Target, an acylphosphatase from Lactobacillaceae: MQSINLKVTGTVQGVGFRFSTLQLARKFNLTGFVANESDGSVYIEAQGAEADLEQFATAIKHSPSPFARINQVTINQQPNQPFTNFDIR

Starting antibody Fv: VH: EVQLQESGPGLVQPSQSLSITCTVSGFSLTSFEVHWVRQSPGKGLEWLGVISLLSFGNYNAAFISRLSISKDNSKSQVFFKMNSLQTNDTAIYFCVRYDIGSREFDYWGQGTLVTVSA VL: DVLMTQTPLSLPVSLGDQASISCRSSQTLLNVFGHNRLEWYLQKPGQSPKLLIYKASNRASGVPDRFSGSGSGTDFTLKISRVEAADLGVYYCFQDLSQPDTFGGGTKLEIK

In silico complex, binder last:
Amino acid sequence: MQSINLKVTGTVQGVGFRFSTLQLARKFNLTGFVANESDGSVYIEAQGAEADLEQFATAIKHSPSPFARINQVTINQQPNQPFTNFDIR
Amino acid sequence: EVQLQESGPGLVQPSQSLSITCTVSGFSLTSFEVHWVRQSPGKGLEWLGVISLLSFGNYNAAFISRLSISKDNSKSQVFFKMNSLQTNDTAIYFCVRYDIGSREFDYWGQGTLVTVSA
Amino acid sequence: DVLMTQTPLSLPVSLGDQASISCRSSQTLLNVFGHNRLEWYLQKPGQSPKLLIYKASNRASGVPDRFSGSGSGTDFTLKISRVEAADLGVYYCFQDLSQPDTFGGGTKLEIK
């Protein structure tokens, strides 16, 4: 059980990106959330098995919505959180 | 048996569009990504883009203005279209299965040669 | 884009020799989990590339143990302990940590 956060910059808000993130998190059995940030970025916290988290991070980089453009994905480890599902916030 | 097979035009004139169909068998496009890679004498292997599990295309920035990738899961086909070809786009074009579990290109098509010549 | 620089471009050998191929990346290939996102592919004449090594040092299924990968961060090496005729072709390093995914320029392993 590990937990990571991702900060995704670029043209990533208002383009279906959070919905895509939710679909991927469910596919890889992850808990956490995805949120728009005031600086225009998308912030993600995801928690689960390391292999699932690696696949999720890869899929995030590969699966932008048709109108999204990702400039940078910054990933950090974090302490485990009491997540029970994966939400859009 | 896993197979990918590219079908393309062979010869394209400058400024025209390229369309390649990748027909896959032995796996479902809902379970694996398909990526596109080309190989040219001048630039070697270049990653062009991917059609994701969610059916969205994601492209190398160098090609994003002229490349689109789509798929039809029920037909087991991936469609590659690139506009405004020039002679330096002459290459062998591959469709490649990506196993997101192992995070590697595990099965490659045979490739289709596309020559761009006036 | 991450630049992948391979040396040498051509490596002539006799059968039975050891061969060593270098790949350097313009940025670290370590991910947050400590895995190097570096792969080696072999393309034999007339064939598509095939995976040899993943995560810098792990042999893909069916790859003989005379192939070994090493290195971390930005400097990586592929070694072949005793070259066989089946090993001839072009070797490519590849990274998938940062998009766009990028390949090295290739190293042709050929008979002297």

The site centres on the target helix running from E50 to H62 and the S63 to P66 loop after it. A second helix, bearing S20, Q23, L24, K27 and F28, lies on one side, and strand residues Q2, I4 and I75 on the other. Numbering is sequential along each chain. Antibody residues are marked heavy or light, and unmarked ones are the target's. All structures and outcomes here are computed, and none comes from an experiment. Each mutant is built on and compared with the template, the best design so far.

The first mutant, light F33->L, replaces a CDR-L1 ring that rests against Q2, I4, E50, L53 and E54. Computed binding falls sharply. The leucine keeps only E54, which suggests it is too small to span this patch between helix and strand.

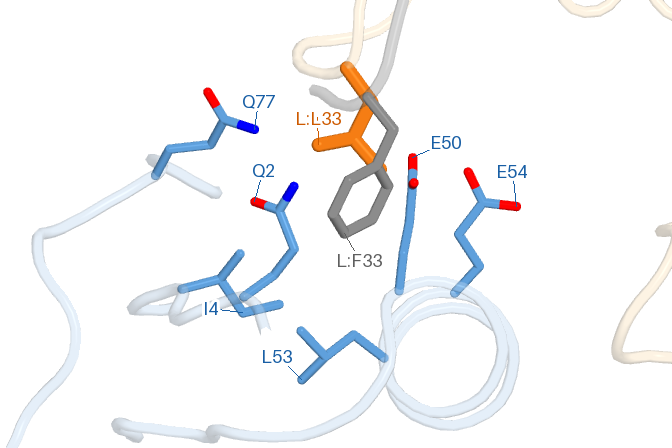
Light F33->L beside Q2, I4, E50, L53 and E54, with the old side chain gray, the new one orange and target residues blue. Throughout, dashed lines are the polar contacts of just the one model drawn; a bond that most other predictions lack is treated as absent in the text.

Heavy F56->I/light F33->L repeats that substitution and also removes the CDR-H2 ring lying along P64, S65 and P66. Computed binding is again far lower, and the antibody cannot be placed reliably. The light substitution is costly enough alone that little can be concluded about the isoleucine.

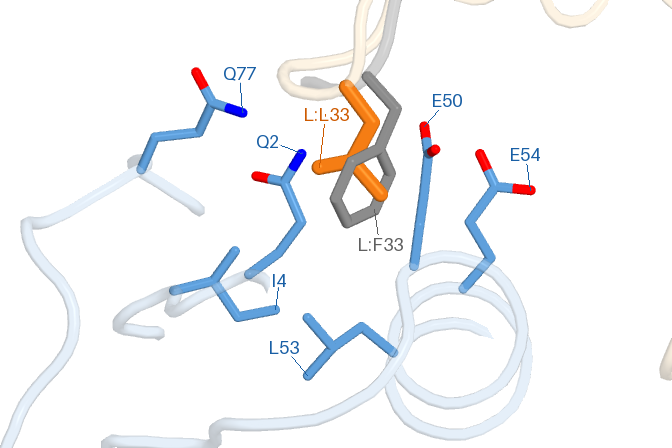
Light F33->L with target residues Q2, I4, E50, L53 and E54.

In heavy V50->L/heavy G101->D/light F33->H, the valine originally touches H62, the glycine grazes Q55, and the ring covers its usual patch. Computed binding goes down steeply. The heavy replacements keep the same partners, while the histidine hydrogen-bonds to Q2 and retains E50, L53 and E54 but misses I4. Lost hydrophobic contact may contribute, though the substitutions cannot be separated.

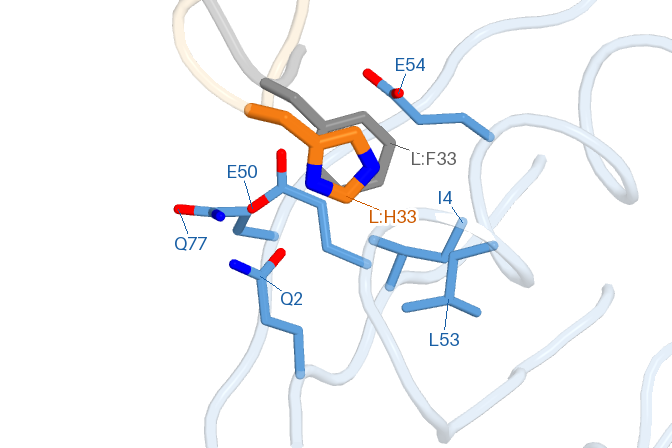
Light F33->H among Q2, I4, E50, L53 and E54.

Heavy L54->Y/heavy Y98->K alters a leucine nestled against S20, Q23 and L24 and a CDR-H3 tyrosine lying over T58 and H62. The result is a large drop in computed binding. The new tyrosine meets K27 instead, and the lysine finds no stable partner. The antibody shifts, losing heavy E33's packing against H62, heavy N58's hydrogen bond to the K61 backbone and heavy I100's contact with A59. Either original residue may help seat it.

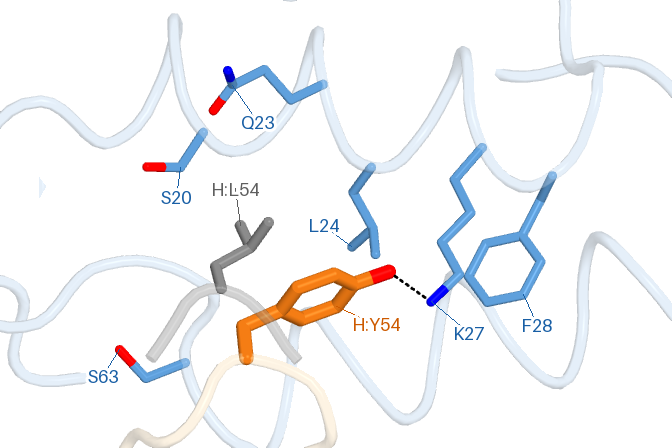
Heavy L54->Y near S20, Q23, L24 and K27.

Heavy F56->Y/light L97->R adds a hydroxyl to the ring along P64 to P66 and replaces a leucine that only brushes K61. Computed binding holds about level. The tyrosine keeps the loop contacts. The arginine's backbone hydrogen-bonds to K61, but the two positive charges now sit close together, perhaps offsetting any benefit.

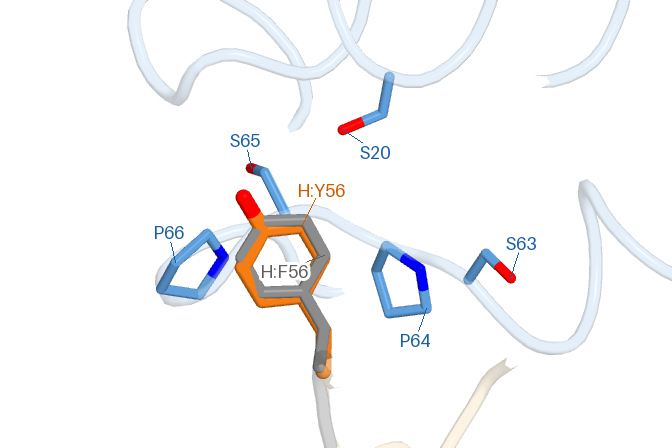
Heavy F56->Y alongside S63, P64, S65 and P66.

Heavy L54->V/light F33->Y shortens the leucine at S20, Q23 and L24 and adds a hydroxyl to the ring by I4 and L53. Computed binding drops a long way, and the model settles on no dependable arrangement. Both substitutions look conservative, and without contacts to inspect, neither can be singled out.

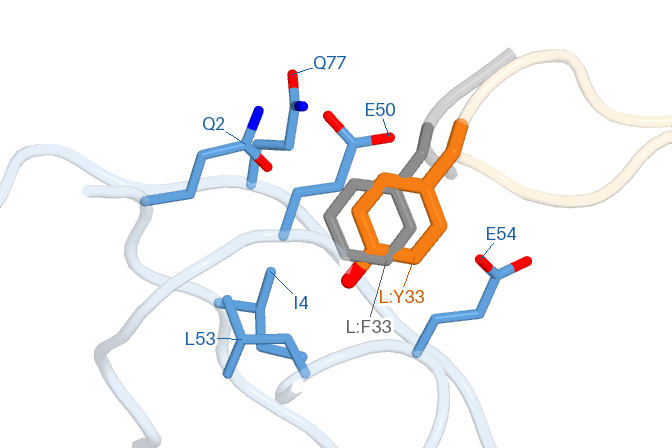
Light F33->Y with Q2, I4, E50, L53 and E54.

Heavy S52->D/heavy L53->Q/light F33->R changes a serine skirting H62 and S63, a leucine against K27, and the same light ring. Computed binding goes far down, with the placement again uncertain. Arginine might seem to suit E50 and E54, but nothing in this mutant supports that pairing.

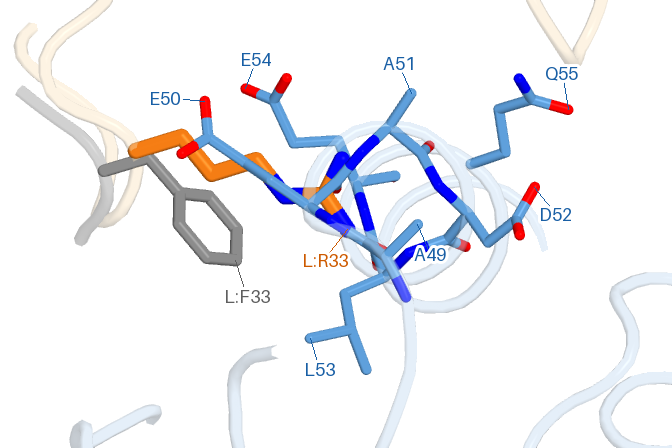
Light F33->R laid onto the template's pose, near E50, L53 and E54.

Heavy F56->Y now appears alone, at the ring lining P64, S65 and P66. Computed binding is essentially unchanged, as are those contacts. The hydroxyl seems tolerated, and the comparison implies that light L97->R made little difference earlier.

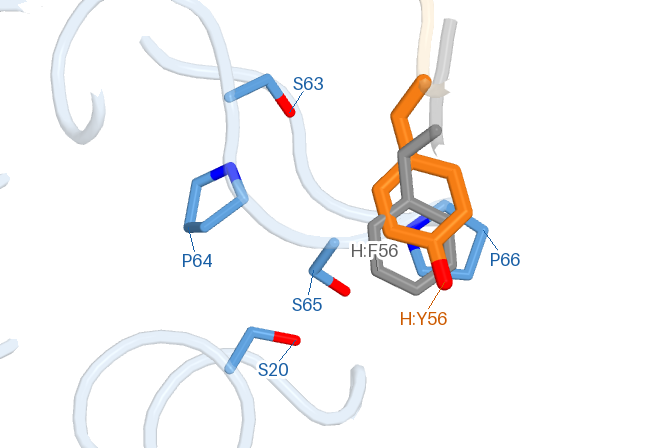
Heavy F56->Y next to the S63 to P66 loop.

Heavy L53->F/heavy G57->V enlarges the leucine at K27 and a glycine with no lasting target contact. Computed binding stays about where it was. The phenylalanine reaches L24 as well as K27, the valine skims H62 and P64, and heavy F56 gains S63, while heavy L54 loses S20. These changes may cancel, and the starting design remains the template.

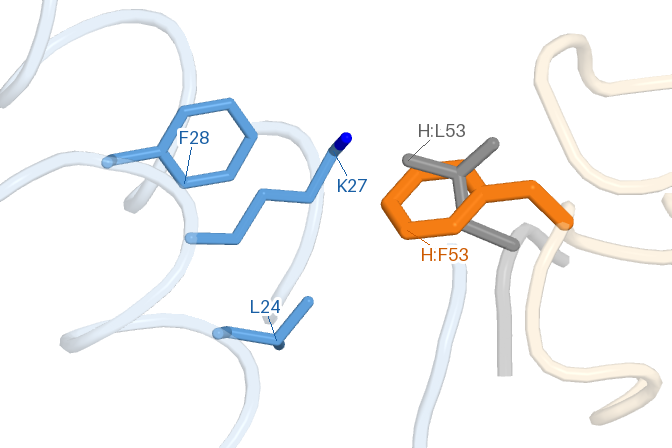
Heavy L53->F facing L24, K27 and F28.

Heavy R103->Q removes a CDR-H3 arginine that lies against E54 and forms a salt bridge with it. Computed binding goes up, and this mutant becomes the template. The glutamine still touches E54 and adds a hydrogen bond to T58. The heavy G101 backbone now bonds to Q55, although light F33 loses Q2. Exposed salt bridges often contribute little, and the shorter, neutral side chain probably lets the loop fit the helix better.

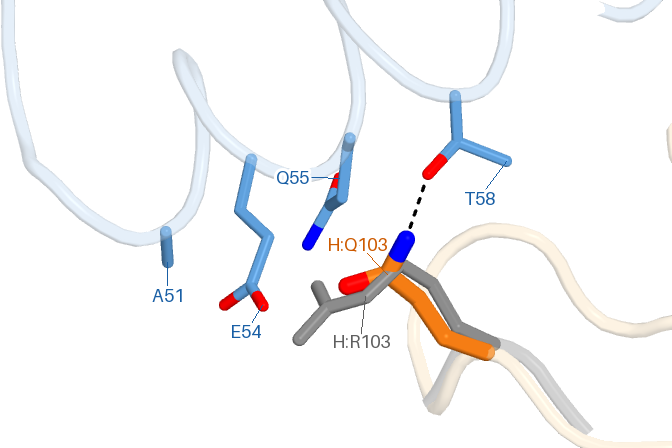
Heavy R103->Q beside E54, Q55 and T58.

Heavy S52->P/heavy F56->N/light F33->L replaces a serine now hydrogen-bonded to S63, the ring on S65 and P66, and the ring on I4, E50, L53 and E54. A steep fall in computed binding follows. The proline trades S63 for H62, the asparagine keeps only P66, and the leucine misses I4. Heavy L54 also loses S20, and new contacts from heavy S55 to the S63 to S65 stretch do not compensate. Light F33->L could explain much of this, given its effect alone.

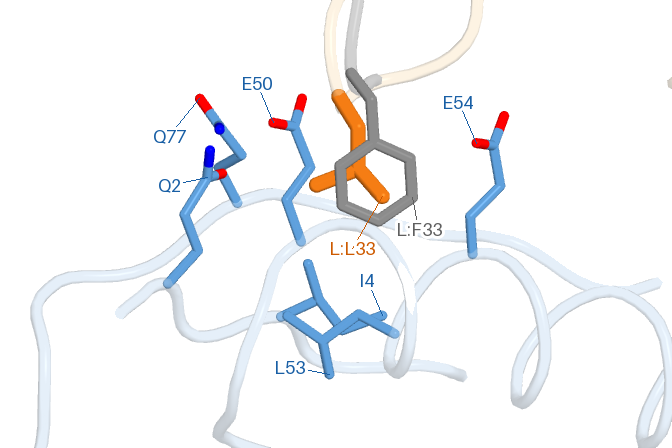
Light F33->L set against Q2, I4, E50, L53 and E54.

In heavy F56->G/heavy G101->A/light Q99->V, the old residues are the ring on S65 and P66, the glycine whose backbone bonds to Q55, and a glutamine at the fringe of K61 and H62. Computed binding rises, and all three substitutions pass into the template. Each new residue touches the target only lightly, but heavy S52 now sits against H62 and hydrogen-bonds to the S63 backbone. Removing the ring may let CDR-H2 settle closer, though no substitution can be credited individually.

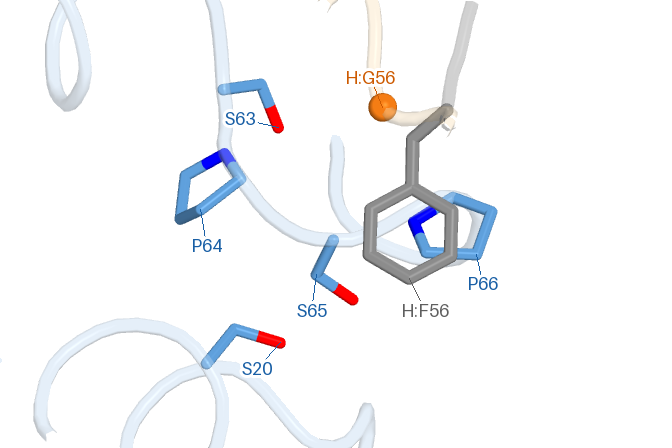
Heavy F56->G by S63, P64, S65 and P66.

Heavy G56->S/heavy I100->H changes that new glycine, loosely adjoining H62 to P66, and an isoleucine set against F28, Q55 and A59. Computed binding goes down sharply. The serine hydrogen-bonds to the backbone of S63 and S65. The histidine exchanges F28 for T58, and H62 gains heavy H35 but loses its packing with heavy S52. A polar ring may suit this partly hydrophobic spot poorly, or the serine may disturb CDR-H2.

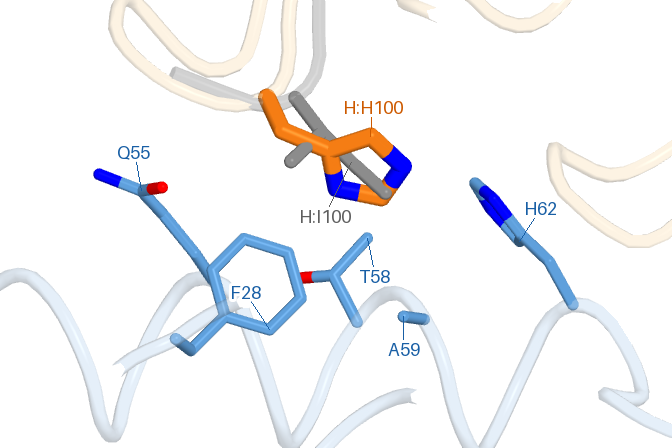
Heavy I100->H among F28, Q55, T58, A59 and H62.

Heavy G57->A/heavy I100->L replaces a glycine that grazes H62, S63 and S65, along with the same isoleucine at F28, Q55 and A59. Computed binding improves, making this the new template. The alanine stays peripheral, just reaching A68, and heavy L54 loses a contact with P64. The leucine touches Q55, T58 and A59, exactly as the histidine did, so the contacts alone do not explain the gain. Aliphatic character may matter, as may alanine's stiffer backbone.

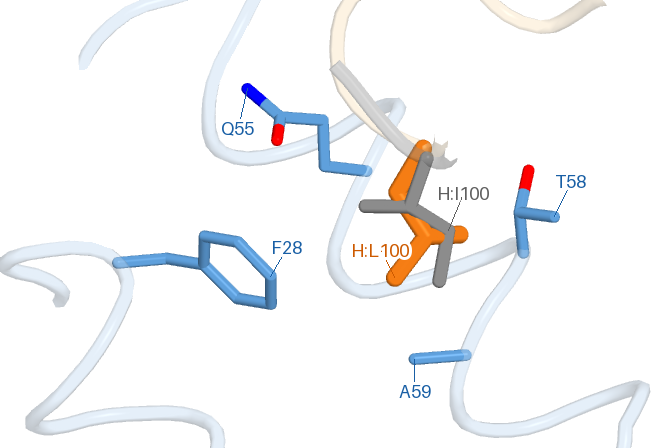
Heavy I100->L with F28, Q55, T58 and A59.

Heavy G56->P/heavy L100->R alters the glycine beside H62 to P66 and the leucine on Q55, T58 and A59. Computed binding ends up much lower. The proline lies along S63 to P66, but the arginine merely brushes F28 and Q55. Despite additions such as a salt bridge from light R37 to E54, heavy S52, L53 and L54 lose their packing with H62, K27 and S20 respectively. A rigidified CDR-H2 and a poorly seated charge are both plausible causes.

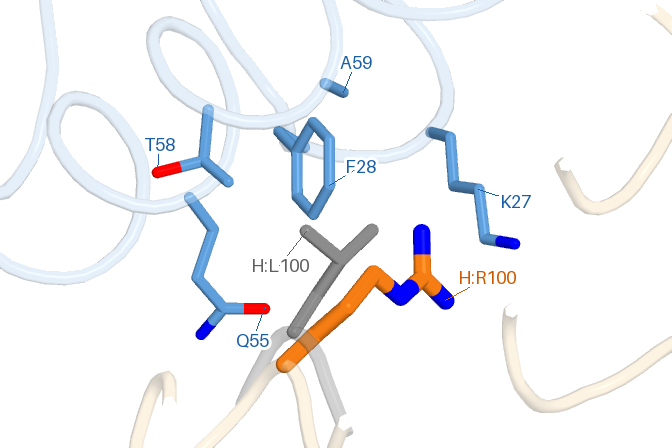
Heavy L100->R near K27, F28, Q55, T58 and A59.

Heavy E33->D shortens the CDR-H1 glutamate that rests against H62 and hydrogen-bonds to it. Computed binding goes down. The aspartate hardly reaches H62, and heavy L54 slides from S20 and Q23 toward P64. With the charge unchanged, side-chain length is the likely issue.

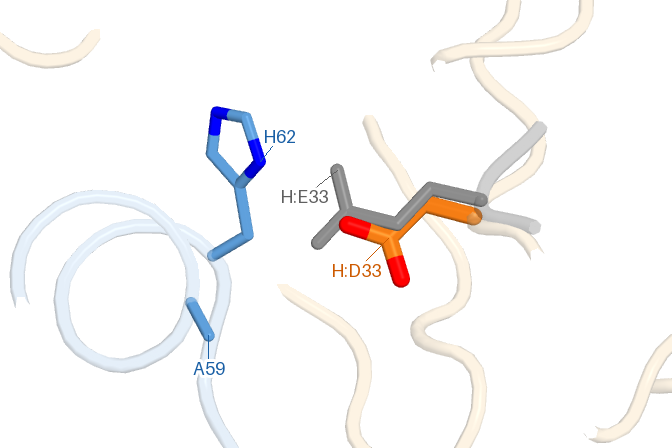
Heavy E33->D next to A59 and H62.

Heavy G56->S/light F33->K revisits the glycine by the target loop and the ring on Q2, I4, E50, L53 and E54. The loss in computed binding is large. The lysine forms salt bridges with E50 and E54 but abandons Q2, I4 and L53. The serine again bonds to the loop backbone, while heavy S52 and heavy N58 lose their backbone bonds to S63 and K61. The new polar contacts appear to be worth less than what they displace.

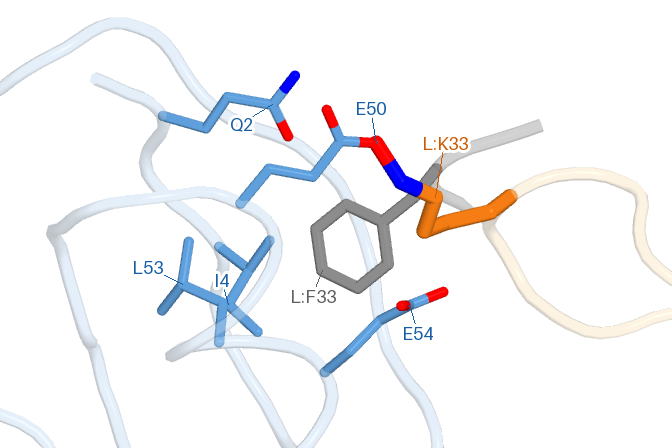
Light F33->K among Q2, I4, E50, L53 and E54.

Heavy E33->D/heavy V50->I changes two residues that touch H62, the glutamate also through a hydrogen bond. Computed binding falls steeply, further than with the aspartate alone. This time the aspartate bonds to H62 and the isoleucine touches it, but heavy S52 and heavy N58 lose their packing there, and heavy L100 loses Q55. The extra methyl group probably crowds a closely fitted site.

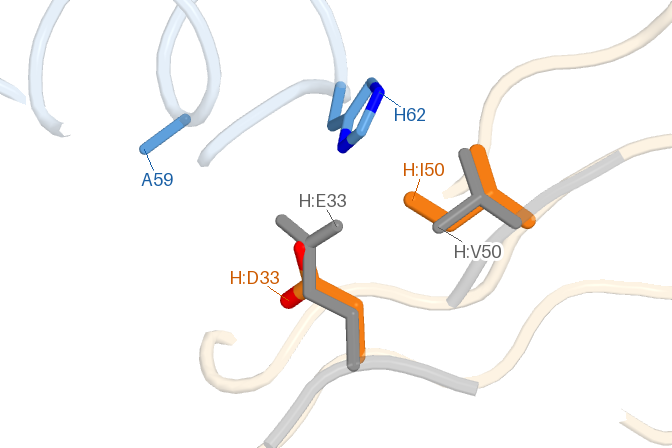
Heavy E33->D/heavy V50->I beside A59 and H62.

The best design carries heavy F56->G/heavy G57->A/heavy I100->L/heavy G101->A/heavy R103->Q/light Q99->V. Its modelled interface is confident, and its computed binding is far above that of the starting design.

Its sequence: VH: EVQLQESGPGLVQPSQSLSITCTVSGFSLTSFEVHWVRQSPGKGLEWLGVISLLSGANYNAAFISRLSISKDNSKSQVFFKMNSLQTNDTAIYFCVRYDLASQEFDYWGQGTLVTVSA VL: DVLMTQTPLSLPVSLGDQASISCRSSQTLLNVFGHNRLEWYLQKPGQSPKLLIYKASNRASGVPDRFSGSGSGTDFTLKISRVEAADLGVYYCFQDLSVPDTFGGGTKLEIK

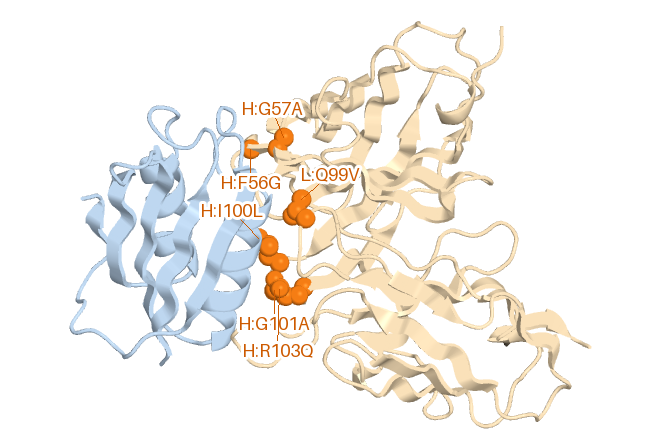
The whole final complex, target pale blue and binder pale orange, with side chains that differ from the start as orange spheres.

The predictions favor phenylalanine at light 33, covering I4, L53 and their polar neighbours. Every mutant replacing it fares much worse, although only leucine is tested alone. Nearby, light N31 and light H35 supply hydrogen bonds to E54. Around H62, they favor the full reach of glutamate at heavy 33 and a compact valine at heavy 50, with heavy S52 and heavy N58 bonding to the target backbone. Along the helix, they prefer neutral glutamine to arginine at heavy 103, within reach of T58.

On evidence from combined substitutions only, the predictions also favor an aliphatic residue at heavy 100 against Q55, T58 and A59, leucine at heavy 54 against S20, Q23 and L24, and tyrosine at heavy 98 over T58. Small residues suit heavy 56 and 57, with glycine at 56, where a ring is dispensable. The changes to avoid are trading hydrophobic packing for charge, shortening or crowding the residues around H62, and adding hydrogen bonds to the target loop at the expense of existing contacts.